# Side-chain preferences of an antibody Fv against an *Acinetobacter johnsonii* protein

The target is a carboxypeptidase regulatory-like domain-containing protein from *Acinetobacter johnsonii*: MTDYAGFPELKKHFKIGYVRFVVNSTYHGSGAIDGDITKEMVNYANAKICVFDRINRALIWEFSPNTDGRYSVRNINPNREYFILAFDNAREYNAVIEDMVKPYDLLQ

The starting antibody Fv is: VH: QVQLVQSGAEVKKPGSSVKVSCKASGGTFDDYAYIWVRQAPGQGLEWMGRILPEYDHTNYAQKFQGRVTITADKSTTTAYMELSSLRSEDTAVYYCARHDLSYPGDPADDWGQGTLVTVSS VL: DIQMTQSPSTLSASVGDRVTITCRASQSIGYYLAWYQQKPGKAPKLLIYKAYRLQSGVPSRFSGSGSGTEFTLTISSLQPDDFATYYCQQNYKPPYTFGQGTKLEIK

Computed backbone of the complex, before any changes:
């Protein structure tokens, strides 16, 4: 079974700590989102990151940040807005949300 | 270890063109943005343009629009910058640089050694 | 185009000093700001990215701060190896312009 519904070439763009693409053509494009997770002002990797469509609240992708606490999503549709939740796997801190995320367009 | 190797120094006459090569090693060629930056003697760094080979997409600084052409050859893992209609003001060291598009908002962290282009009559 | 203005243009300091270099953008660039160090005859070396993140292999005496339009590079205790020219660069939108540079000299 592919990691992404019906889009086999999408697997080749997935890397640890970041996503090069998204699961369907609605969310595919030239955009990118990057960020980092911190805990007590230090970069923190023991987290789960979830990217949602802001309008319909559908989960698009769930992944872990890189070992240095950084994450990215590339080849996401830049003409849509998203929100991102980050969860502490250690359950020591509440989840963090970033709302109204508009991707940086790589082709601008 | 050097990941970007540029072609050697060149001396050019005004009105001619120069094409500088930048051979990349390490990583997958299409996973990077390739950037050209120049520095005139005693002056600061000047961003010229970039190419995203995966998307076959270029951006040029307005100052160079119409005179600069940046290309990439995936089969040789080489980026090129060609500057035409050369003037004495184009005398500079030309750097290629790159950054991994896994972090698309990152600056260039891998730089070539620079190529001195001297434009004199 | 986004203009990047550095100050001061030249800074004289002694080993052990705390030095601060500032960079101002003509419009908000969020955290998309990098700092480079360059020594004569050498390519620029990345020190700081995303305004505050230390590049691998860069000594912890270097730090960056700021967001939006005003940014600072700080060297907490100047070492002999730190005498160089420093550039900021915005990475927000093309053209990805540099500041004019700050030359850090031995007093």
């Amino acid at each position: 079974m592919t990691d992404y519904a019906g889009f086999p070439e999408l697997k080749k763009h997935f890397k640890i700590g970041y996503v090069r693409f998204v699961v369907n053509s609605t969310y595919h494009g030239s955009g990118a989102i990057d960020g980092d997770i911190t805990k007590e002002m230090v970069n923190y990797a023991n987290a789960k990151i979830c990217v949602f469509d802001r309008i319909n609240r559908a989960l698009i992708w769930e992944f872990s940040p890189n070992t240095d606490g950084r994450y990215s999503v590339r080849n996401i549709n830049p003409n849509r807005e998203y929100f991102i939740l980050a969860f502490d796997n250690a359950r020591e801190y509440n989840a963090v949300i970033e709302d109204m995320v508009k991707p940086y367009d790589l082709l601008q | 270890q050097v990941q970007l190797v540029q072609s050697g120094a060149e001396v050019k006459k005004p009105g001619s063109s120069v094409k500088v090569s930048c051979k990349a090693s390490g990583g997958t060629f299409d996973d990077y943005a390739y950037i050209w930056v120049r520095q005139a003697p005693g002056q600061g760094l000047e961003w010229m343009g970039r190419i995203l080979p995966e998307y076959d997409h270029t951006n040029y600084a307005q100052k160079f629009q119409g005179r600069v052409t940046i290309t990439a050859d995936k089969s040789t893992t080489t980026a090129y910058m060609e500057l035409s209609s050369l003037r004495s003001e184009d005398t500079a060291v030309y750097y290629c640089a790159r950054h991994d598009l896994s972090y698309p908002g990152d600056p260039a962290d891998d730089w070539g050694q620079g190529t001195l282009v001297t434009v004199s009559s | 185009d986004i203009q990047m203005t550095q100050s001061p243009s030249t800074l004289s300091a002694s080993v052990g000093d705390r030095v601060t270099i500032t960079c101002r953008a003509s419009q908000s660039i969020g955290y998309y700001l990098a700092w480079y160090q360059q020594k004569p005859g050498k390519a620029p070396k990345l020190l700081i990215y995303k305004a505050y993140r230390l590049q691998s292999g860069v000594p912890s005496r270097f730090s960056g701060s700021g967001s939006g339009t005003e940014f600072t590079l700080t060297i907490s205790s100047l070492q002999p190896d730190d005498f160089a020219t420093y550039y900021c660069q915005q990475n927000y939108k093309p053209p990805y312009t540099f500041g004019q540079g700050t030359k850090l000299e031995i007093k």

Residues are numbered sequentially along each chain, without an antibody numbering scheme. All structures and outcomes are computed rather than measured, each effect reflecting how a structure prediction rates the interface.

The site combines a strand surface, bearing target Asp34, Asp36, Arg70, Ser72 and Arg74, with a C-terminal loop containing target Tyr104, Leu106, Leu107 and Gln108. In the starting model, CDR-H3 lies against the strands, with CDR-L2 beside the two aspartates. CDR-H2 and CDR-L3 meet the terminal loop.

## The terminal loop and the charged strands

The first design, heavy-chain Arg50Leu with light-chain Asn91Gly/Lys93Leu, is predicted to bind far worse than the start. Heavy-chain Arg50, in CDR-H2, donates a hydrogen bond to the backbone of target Leu106, which a leucine side chain cannot do. The two CDR-L3 residues only graze the terminal loop. Losing the bond is a plausible cause, but the variant has no reliable pose to confirm it.

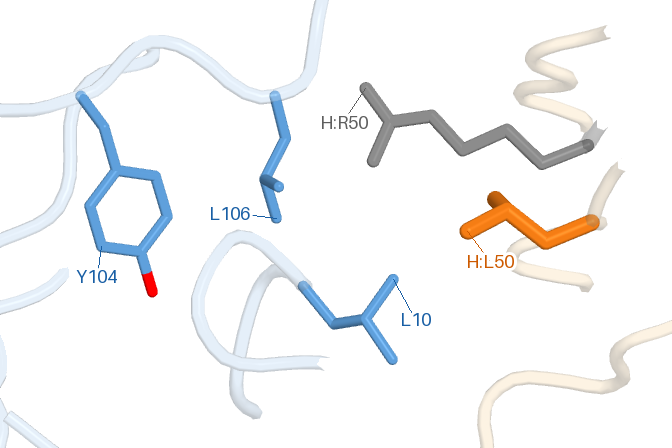
Heavy-chain Arg50Leu near target Tyr104 and Leu106, with the old side chain in gray, the new one in orange and target residues in blue. Dashes in these pictures mark polar contacts in a single prediction; some don't hold up in repeat predictions, and the text doesn't count them.

Heavy-chain Leu101Ser/Asp106Asn also greatly reduces predicted binding. In the starting CDR-H3, Leu101 rests against target Arg74 and Asp106 forms a salt bridge with target Arg70. Serine offers less nonpolar surface and asparagine has no charge, so either change could be responsible; the new complex is too uncertain to inspect.

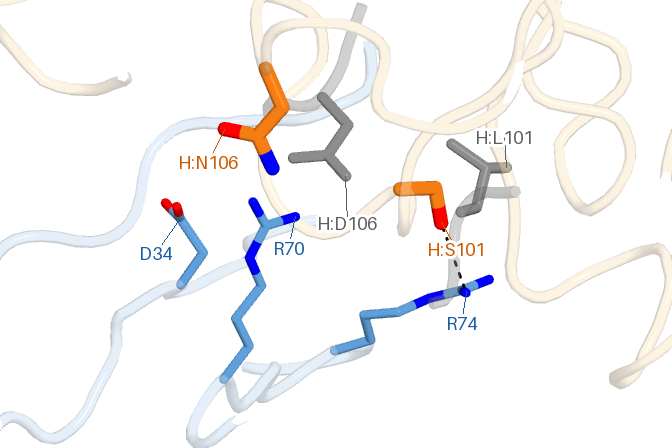
Heavy-chain Leu101Ser/Asp106Asn with target Asp34, Arg70 and Arg74.

With heavy-chain Asp31Glu/Glu54Asp and light-chain Lys50His, predicted binding is essentially unchanged. The original residues form salt bridges with target Arg20, Arg74 and Asp34, respectively, and all of these disappear, as does the packing of heavy-chain Leu101 against target Arg74. Heavy-chain Tyr103 gains contact with target Tyr71. The bridges may contribute little overall, as is common when water competes for charged groups. The starting design is retained.

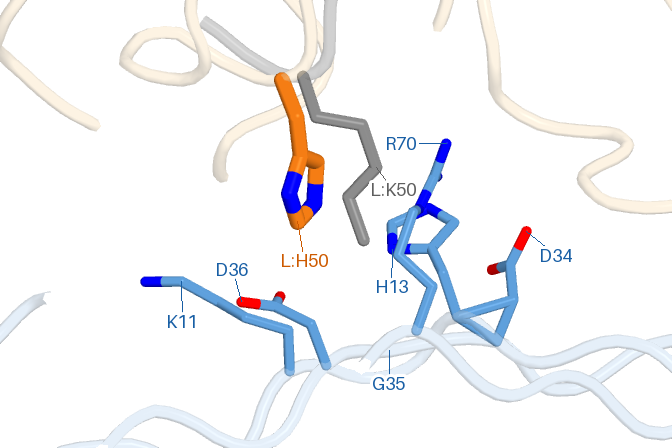
Light-chain Lys50His near target Asp34, Asp36 and Arg70.

Heavy-chain Tyr55Phe with light-chain Tyr52Ser/Pro94Ala makes the modelled interface deteriorate. The phenylalanine in CDR-H2 still covers target Leu106 and Leu107 but lacks the hydroxyl to bond with target Asn75. Light-chain Ala94 only brushes target Gln108, where proline packs, and light-chain position 52 makes no stable contact in either form. Heavy-chain His57 and Asn59 also lose their hydrogen bonds to the terminal loop's backbone, and new bonds from light-chain Asn91 and Tyr96 apparently do not compensate.

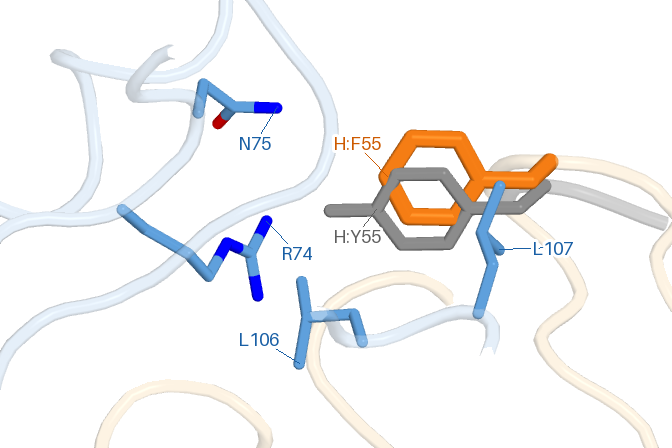
Heavy-chain Tyr55Phe beside target Asn75, Leu106 and Leu107.

## CDR-H3 and the surface from target Arg70 to Arg74

Combining heavy-chain Asp31Glu/Tyr103Glu with light-chain Tyr52Ala sharply reduces predicted binding and leaves the pose uncertain. Heavy-chain Tyr103 lies against target Arg70 and hydrogen-bonds to target Asn66. Because Asp31Glu is tolerated in an earlier combination and light-chain Tyr52 makes no lasting contact, loss of the ring at heavy-chain 103 is the likeliest cause. A negative charge near arginine does not seem to replace aromatic packing.

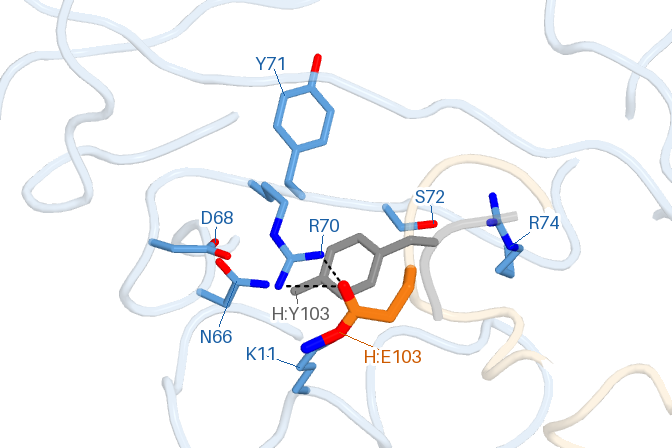
Heavy-chain Tyr103Glu among target Asn66, Asp68 and Arg70.

Heavy-chain Leu101Arg with light-chain Tyr49Ile/Lys93Ser is likewise predicted to bind far worse. No dependable pose emerges, but the new arginine would bring a positive charge close to target Arg74, suggesting repulsion. The design also removes the light-chain framework ring that leans on target Arg70 and a lysine that skims target Gln108, so the cause is not isolated.

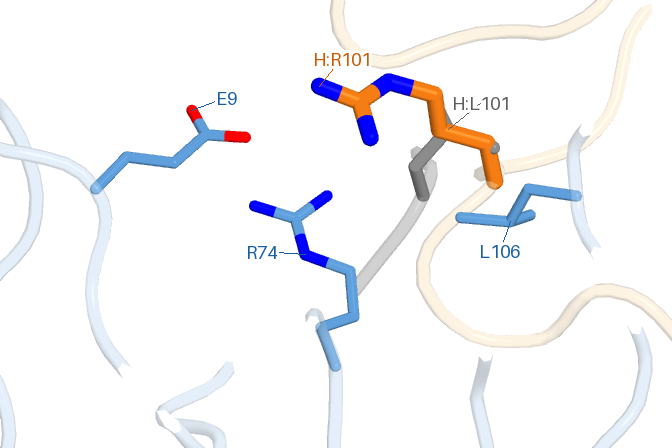
Heavy-chain Leu101Arg near target Arg74 and Leu106.

Heavy-chain Ser102Asn/Tyr103Phe with light-chain Arg53Lys improves predicted binding and becomes the best design so far. Heavy-chain Asn102 keeps the backbone hydrogen bond to target Ser72 and trades serine's packing against target Tyr18 for a hydrogen bond to target Arg74. Heavy-chain Phe103 gives up the bond to target Asn66 but settles across target Asp34, Arg70, Tyr71 and Ser72. Elsewhere, heavy-chain Tyr55 gains packing against target Asn75, and the backbone of light-chain Asn91 bonds to target Tyr104. Since light-chain Lys53 simply preserves the salt bridge to target Asp36, the CDR-H3 pair probably matters more, though all three changes are carried forward untested individually.

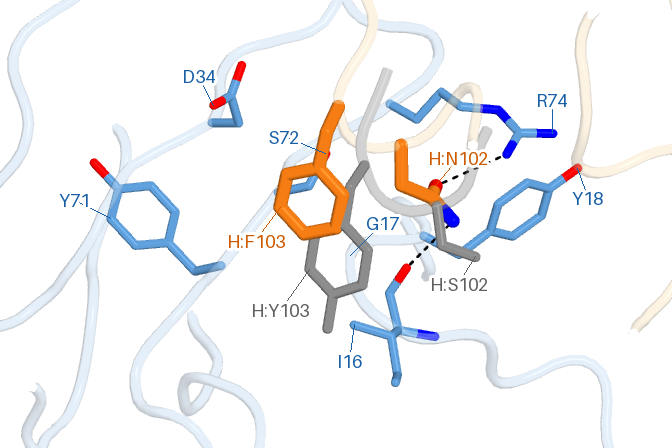
Heavy-chain Ser102Asn/Tyr103Phe with target Tyr18, Asp34, Tyr71, Ser72 and Arg74.

On this background, heavy-chain Glu54Gly/Leu101Phe causes a large deterioration of the modelled interface, with no trustworthy pose. Both original residues engage target Arg74, glutamate through charge and leucine through packing. Glycine removes the counter-charge, while a rigid phenyl ring may fit poorly in leucine's space.

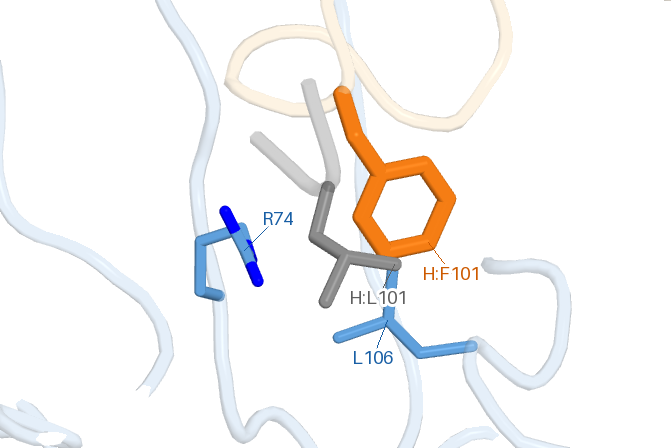
Heavy-chain Leu101Phe beside target Arg74 and Leu106.

Heavy-chain Arg50Leu/Leu101Arg with light-chain Asn91Asp is predicted to bind far worse than the best design so far. The variant cannot be placed reliably. It repeats two suspected liabilities, a lost hydrogen-bond donor for target Leu106 and a positive charge beside target Arg74, and adds an acid where the light-chain backbone bonds to target Tyr104.

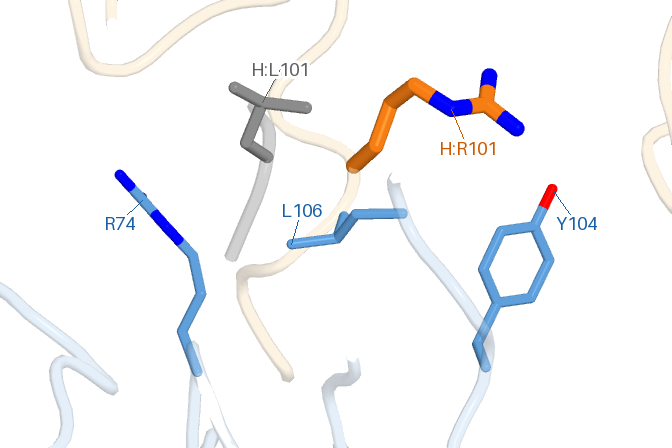
Heavy-chain Leu101Arg, overlaid on the earlier design's pose, with target Arg74, Tyr104 and Leu106.

For heavy-chain Arg50Tyr with light-chain Tyr49Asn/Tyr96Phe, predicted binding is again greatly reduced, and the pose is unresolved. Tyrosine may be unable to reproduce arginine's reach to the backbone of target Leu106. In the light chain, Phe96 lacks the hydroxyl that bonds to target Tyr104, while Asn49 replaces a ring that by now only grazes target Arg70. This design alone cannot separate these effects.

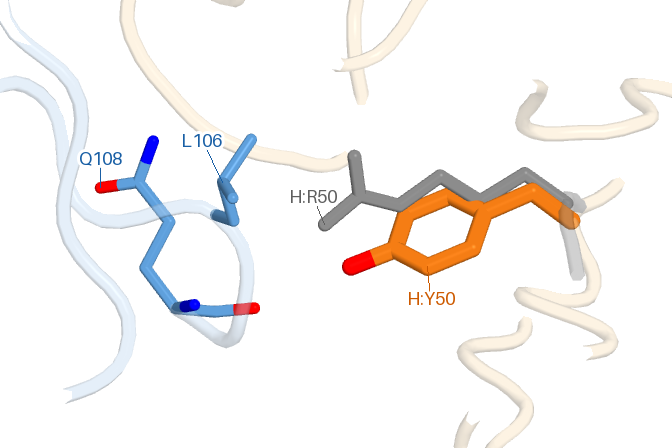
Heavy-chain Arg50Tyr, overlaid on the earlier design's pose, with target Leu106 and Gln108.

Heavy-chain Leu101Gly/Asn102His with light-chain Tyr49His makes the modelled interface deteriorate severely. The heavy-chain changes replace both a packing partner and a hydrogen-bond partner of target Arg74, and glycine may also loosen CDR-H3. Without a credible pose, this remains an inference.

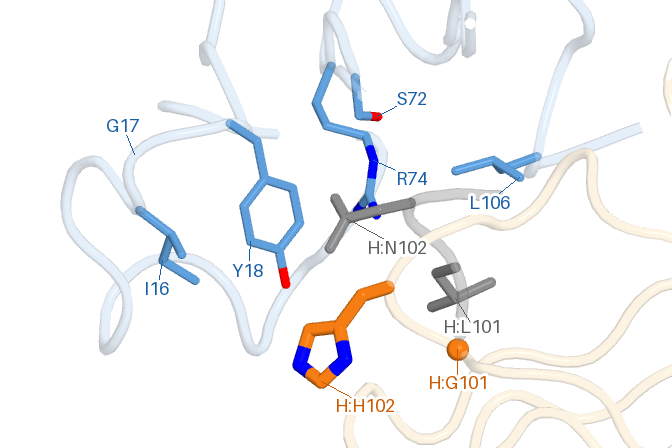
Heavy-chain Leu101Gly/Asn102His near target Tyr18, Ser72 and Arg74.

## Target Tyr104, Leu106 and the surrounding rim

Heavy-chain Gly105Arg with light-chain Tyr96Phe is predicted to bind better, and both changes are kept. Glycine hardly reaches target Tyr104, whereas arginine packs against it, as suits a long cationic side chain beside an aromatic ring. The light chain loosens its hold on that tyrosine, losing hydrogen bonds from positions 91 and 96 and packing from Tyr32. Meanwhile, heavy-chain Glu54 gains a bond to target Asn75, Leu101 reaches target Leu106, and Asp106 no longer sits close to the like-charged target Asp34. Neither change can take sole credit, but Tyr96Phe is evidently acceptable in this setting.

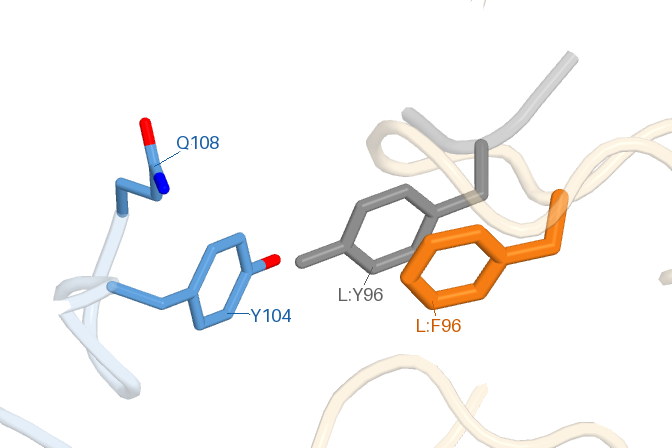
Light-chain Tyr96Phe with target Tyr104 and Gln108.

Heavy-chain Glu54Asp with light-chain Tyr49Asn/Pro94Arg leaves predicted binding about the same and is not adopted. The shorter acid still pairs with target Arg74, exchanging target Arg20 and Asn75 for a salt bridge to target Lys15. Light-chain Arg94 bonds to the backbone of target Gln108, while heavy-chain Asp31 and light-chain Lys50 lose their salt bridges. Light-chain Asn49 remains marginal to the interface. With both of its earlier companions now tolerated, heavy-chain Arg50Tyr becomes the main suspect in the design that contains it.

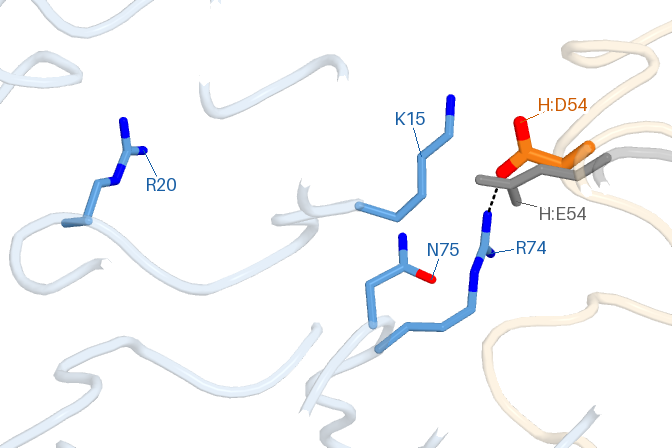
Heavy-chain Glu54Asp among target Lys15, Arg20, Arg74 and Asn75.

With heavy-chain Leu52Phe/Tyr55Ser/Pro104Phe, the modelled interface deteriorates greatly and no clear pose remains. All three original residues pack against target Leu106, and the proline also meets target Ala32 and Tyr104. Adding two bulky rings while removing another probably disrupts this close nonpolar fit, and replacing proline may reshape CDR-H3.

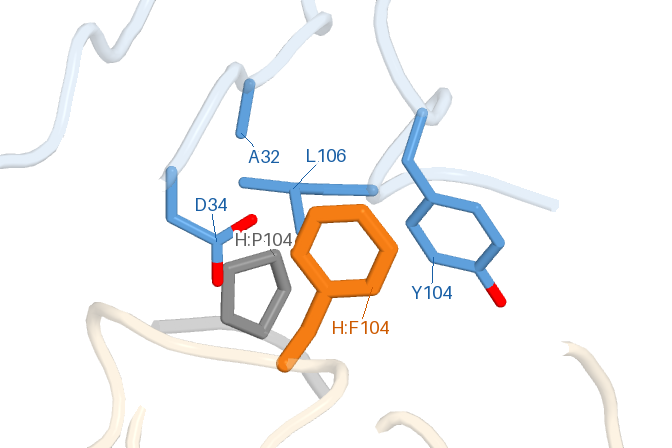
Heavy-chain Pro104Phe near target Ala32, Asp34, Tyr104 and Leu106.

Heavy-chain Asp30Glu with light-chain Tyr49Asp/Tyr92Asp improves predicted binding and is carried forward. Light-chain Asp92 makes a backbone hydrogen bond to target Tyr104, which its predecessor only brushes. Target Gln108 gains a backbone bond from heavy-chain His57 and packing from light-chain Pro94. Heavy-chain position 30 stays peripheral, and light-chain Asp49 has no stable contact. A better-seated terminal loop may outweigh the lost salt bridges to target Arg20 and Asp34 and the lost packing of heavy-chain Leu101 against target Leu106, but the contacts do not explain why these side chains are favored.

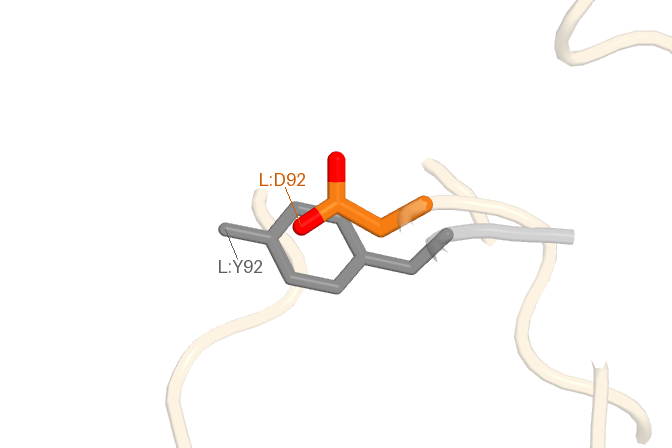
Close-up of light-chain Tyr92Asp.

## The tip of CDR-H3

Heavy-chain Phe103Tyr/Pro104Ile is predicted to bind worse than the best design so far. The restored tyrosine hydrogen-bonds to target Tyr18, Asn66 and Asp68 and still rests on target Arg70, but no longer covers target Asp34, Tyr71 and Ser72. Isoleucine gains target Asp34 and Arg74 while losing target Leu106. The added hydrogen bonds apparently do not repay the altered packing or the loss of proline's rigidity.

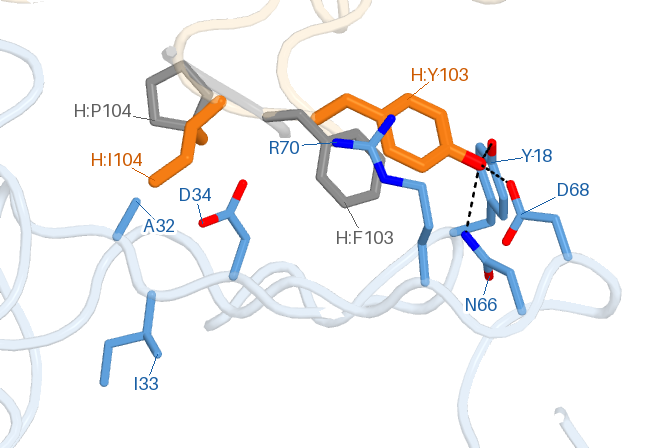
Heavy-chain Phe103Tyr/Pro104Ile with target Tyr18, Ala32, Asp34, Asn66, Asp68 and Arg70.

Heavy-chain Glu54Trp/Leu101Tyr/Phe103Leu strongly reduces predicted binding. Tryptophan lies against target Arg20 in place of the salt bridge to target Arg74, and leucine covers less of the strands than phenylalanine. The new tyrosine leaves target Arg74 to pack and bond with target Leu106, which loses its contacts with heavy-chain Arg50, Leu52 and Tyr55. It may therefore displace CDR-H2, a cost that a regained salt bridge from heavy-chain Asp31 does not appear to offset.

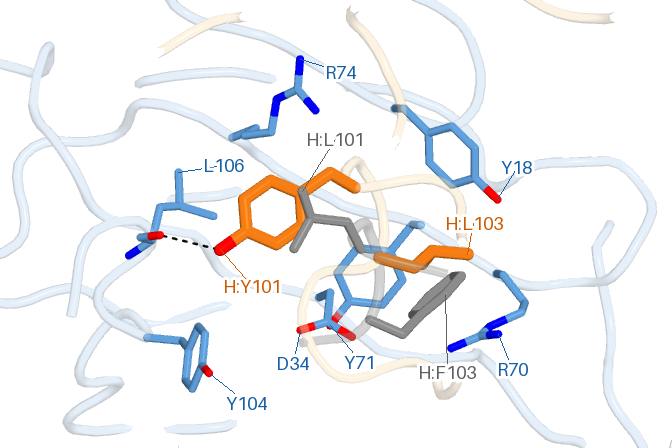
Heavy-chain Leu101Tyr/Phe103Leu near target Tyr18, Arg70, Arg74 and Leu106.

Heavy-chain Asn102Leu/Arg105Thr is also predicted to bind far worse. Leucine keeps the backbone bond to target Ser72 and packs there and against target Tyr18, but its side chain cannot hydrogen-bond to target Arg74. Threonine still meets target Tyr104, without arginine's charge, and heavy-chain Tyr55 loses its packing against target Asn75. These modest differences only partly explain so large an effect, but suggest that polar chemistry matters at one or both positions.

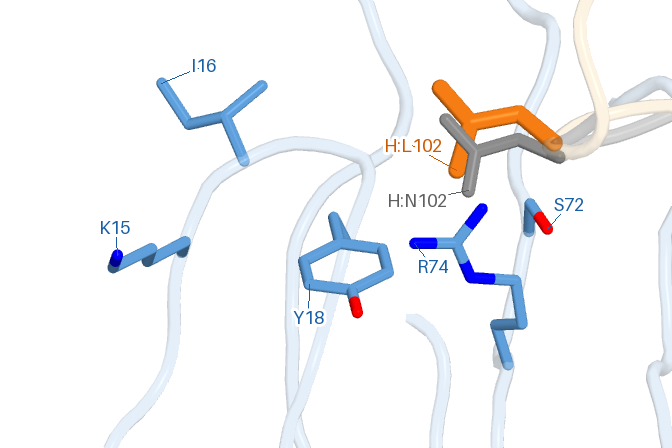
Heavy-chain Asn102Leu beside target Tyr18, Ser72 and Arg74.

## The interface as a whole

The best design overall carries heavy-chain Asp30Glu/Ser102Asn/Tyr103Phe/Gly105Arg and light-chain Tyr49Asp/Arg53Lys/Tyr92Asp/Tyr96Phe. It has a confidently modelled interface and is predicted to bind far better than the start.

Its sequence is: VH: QVQLVQSGAEVKKPGSSVKVSCKASGGTFEDYAYIWVRQAPGQGLEWMGRILPEYDHTNYAQKFQGRVTITADKSTTTAYMELSSLRSEDTAVYYCARHDLNFPRDPADDWGQGTLVTVSS VL: DIQMTQSPSTLSASVGDRVTITCRASQSIGYYLAWYQQKPGKAPKLLIDKAYKLQSGVPSRFSGSGSGTEFTLTISSLQPDDFATYYCQQNDKPPFTFGQGTKLEIK

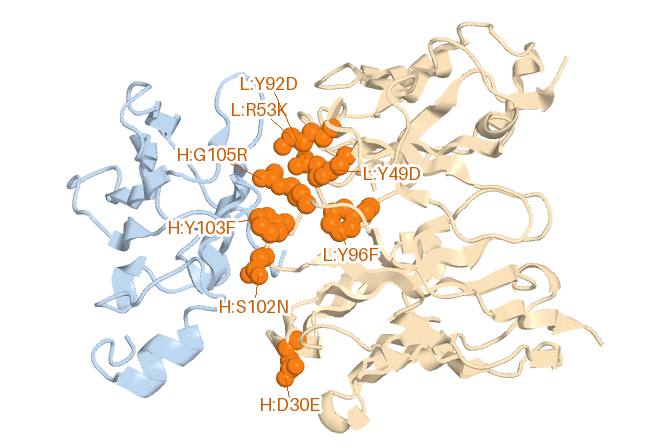
The final complex, with the target in pale blue, the binder in pale orange and side chains that differ from the start as orange spheres.

Because every change is tested in combination, preferences at single positions are inferences. The predictions favor a CDR-H3 with leucine at 101 and asparagine at 102 to pack and bond with target Arg74, phenylalanine at 103 across the strands, and proline at 104 against target Ala32 and Leu106. Arginine at heavy-chain 105 suits target Tyr104, and aspartate at 106 pairs with target Arg70.

At the terminal loop, they favor keeping heavy-chain Leu52 and Tyr55 around target Leu106, with heavy-chain Arg50, His57 and Asn59 bonding to the target backbone. The rim is more permissive: heavy-chain 54 accepts either acid, light-chain 53 accepts lysine or arginine opposite target Asp36, and light-chain 49 and 92 need not be aromatic.

The predictions disfavor designs that replace heavy-chain Arg50 or Leu101, remove the ring at heavy-chain 103, enlarge heavy-chain Pro104, or gain hydrogen bonds at the expense of packing across the strands and around target Leu106.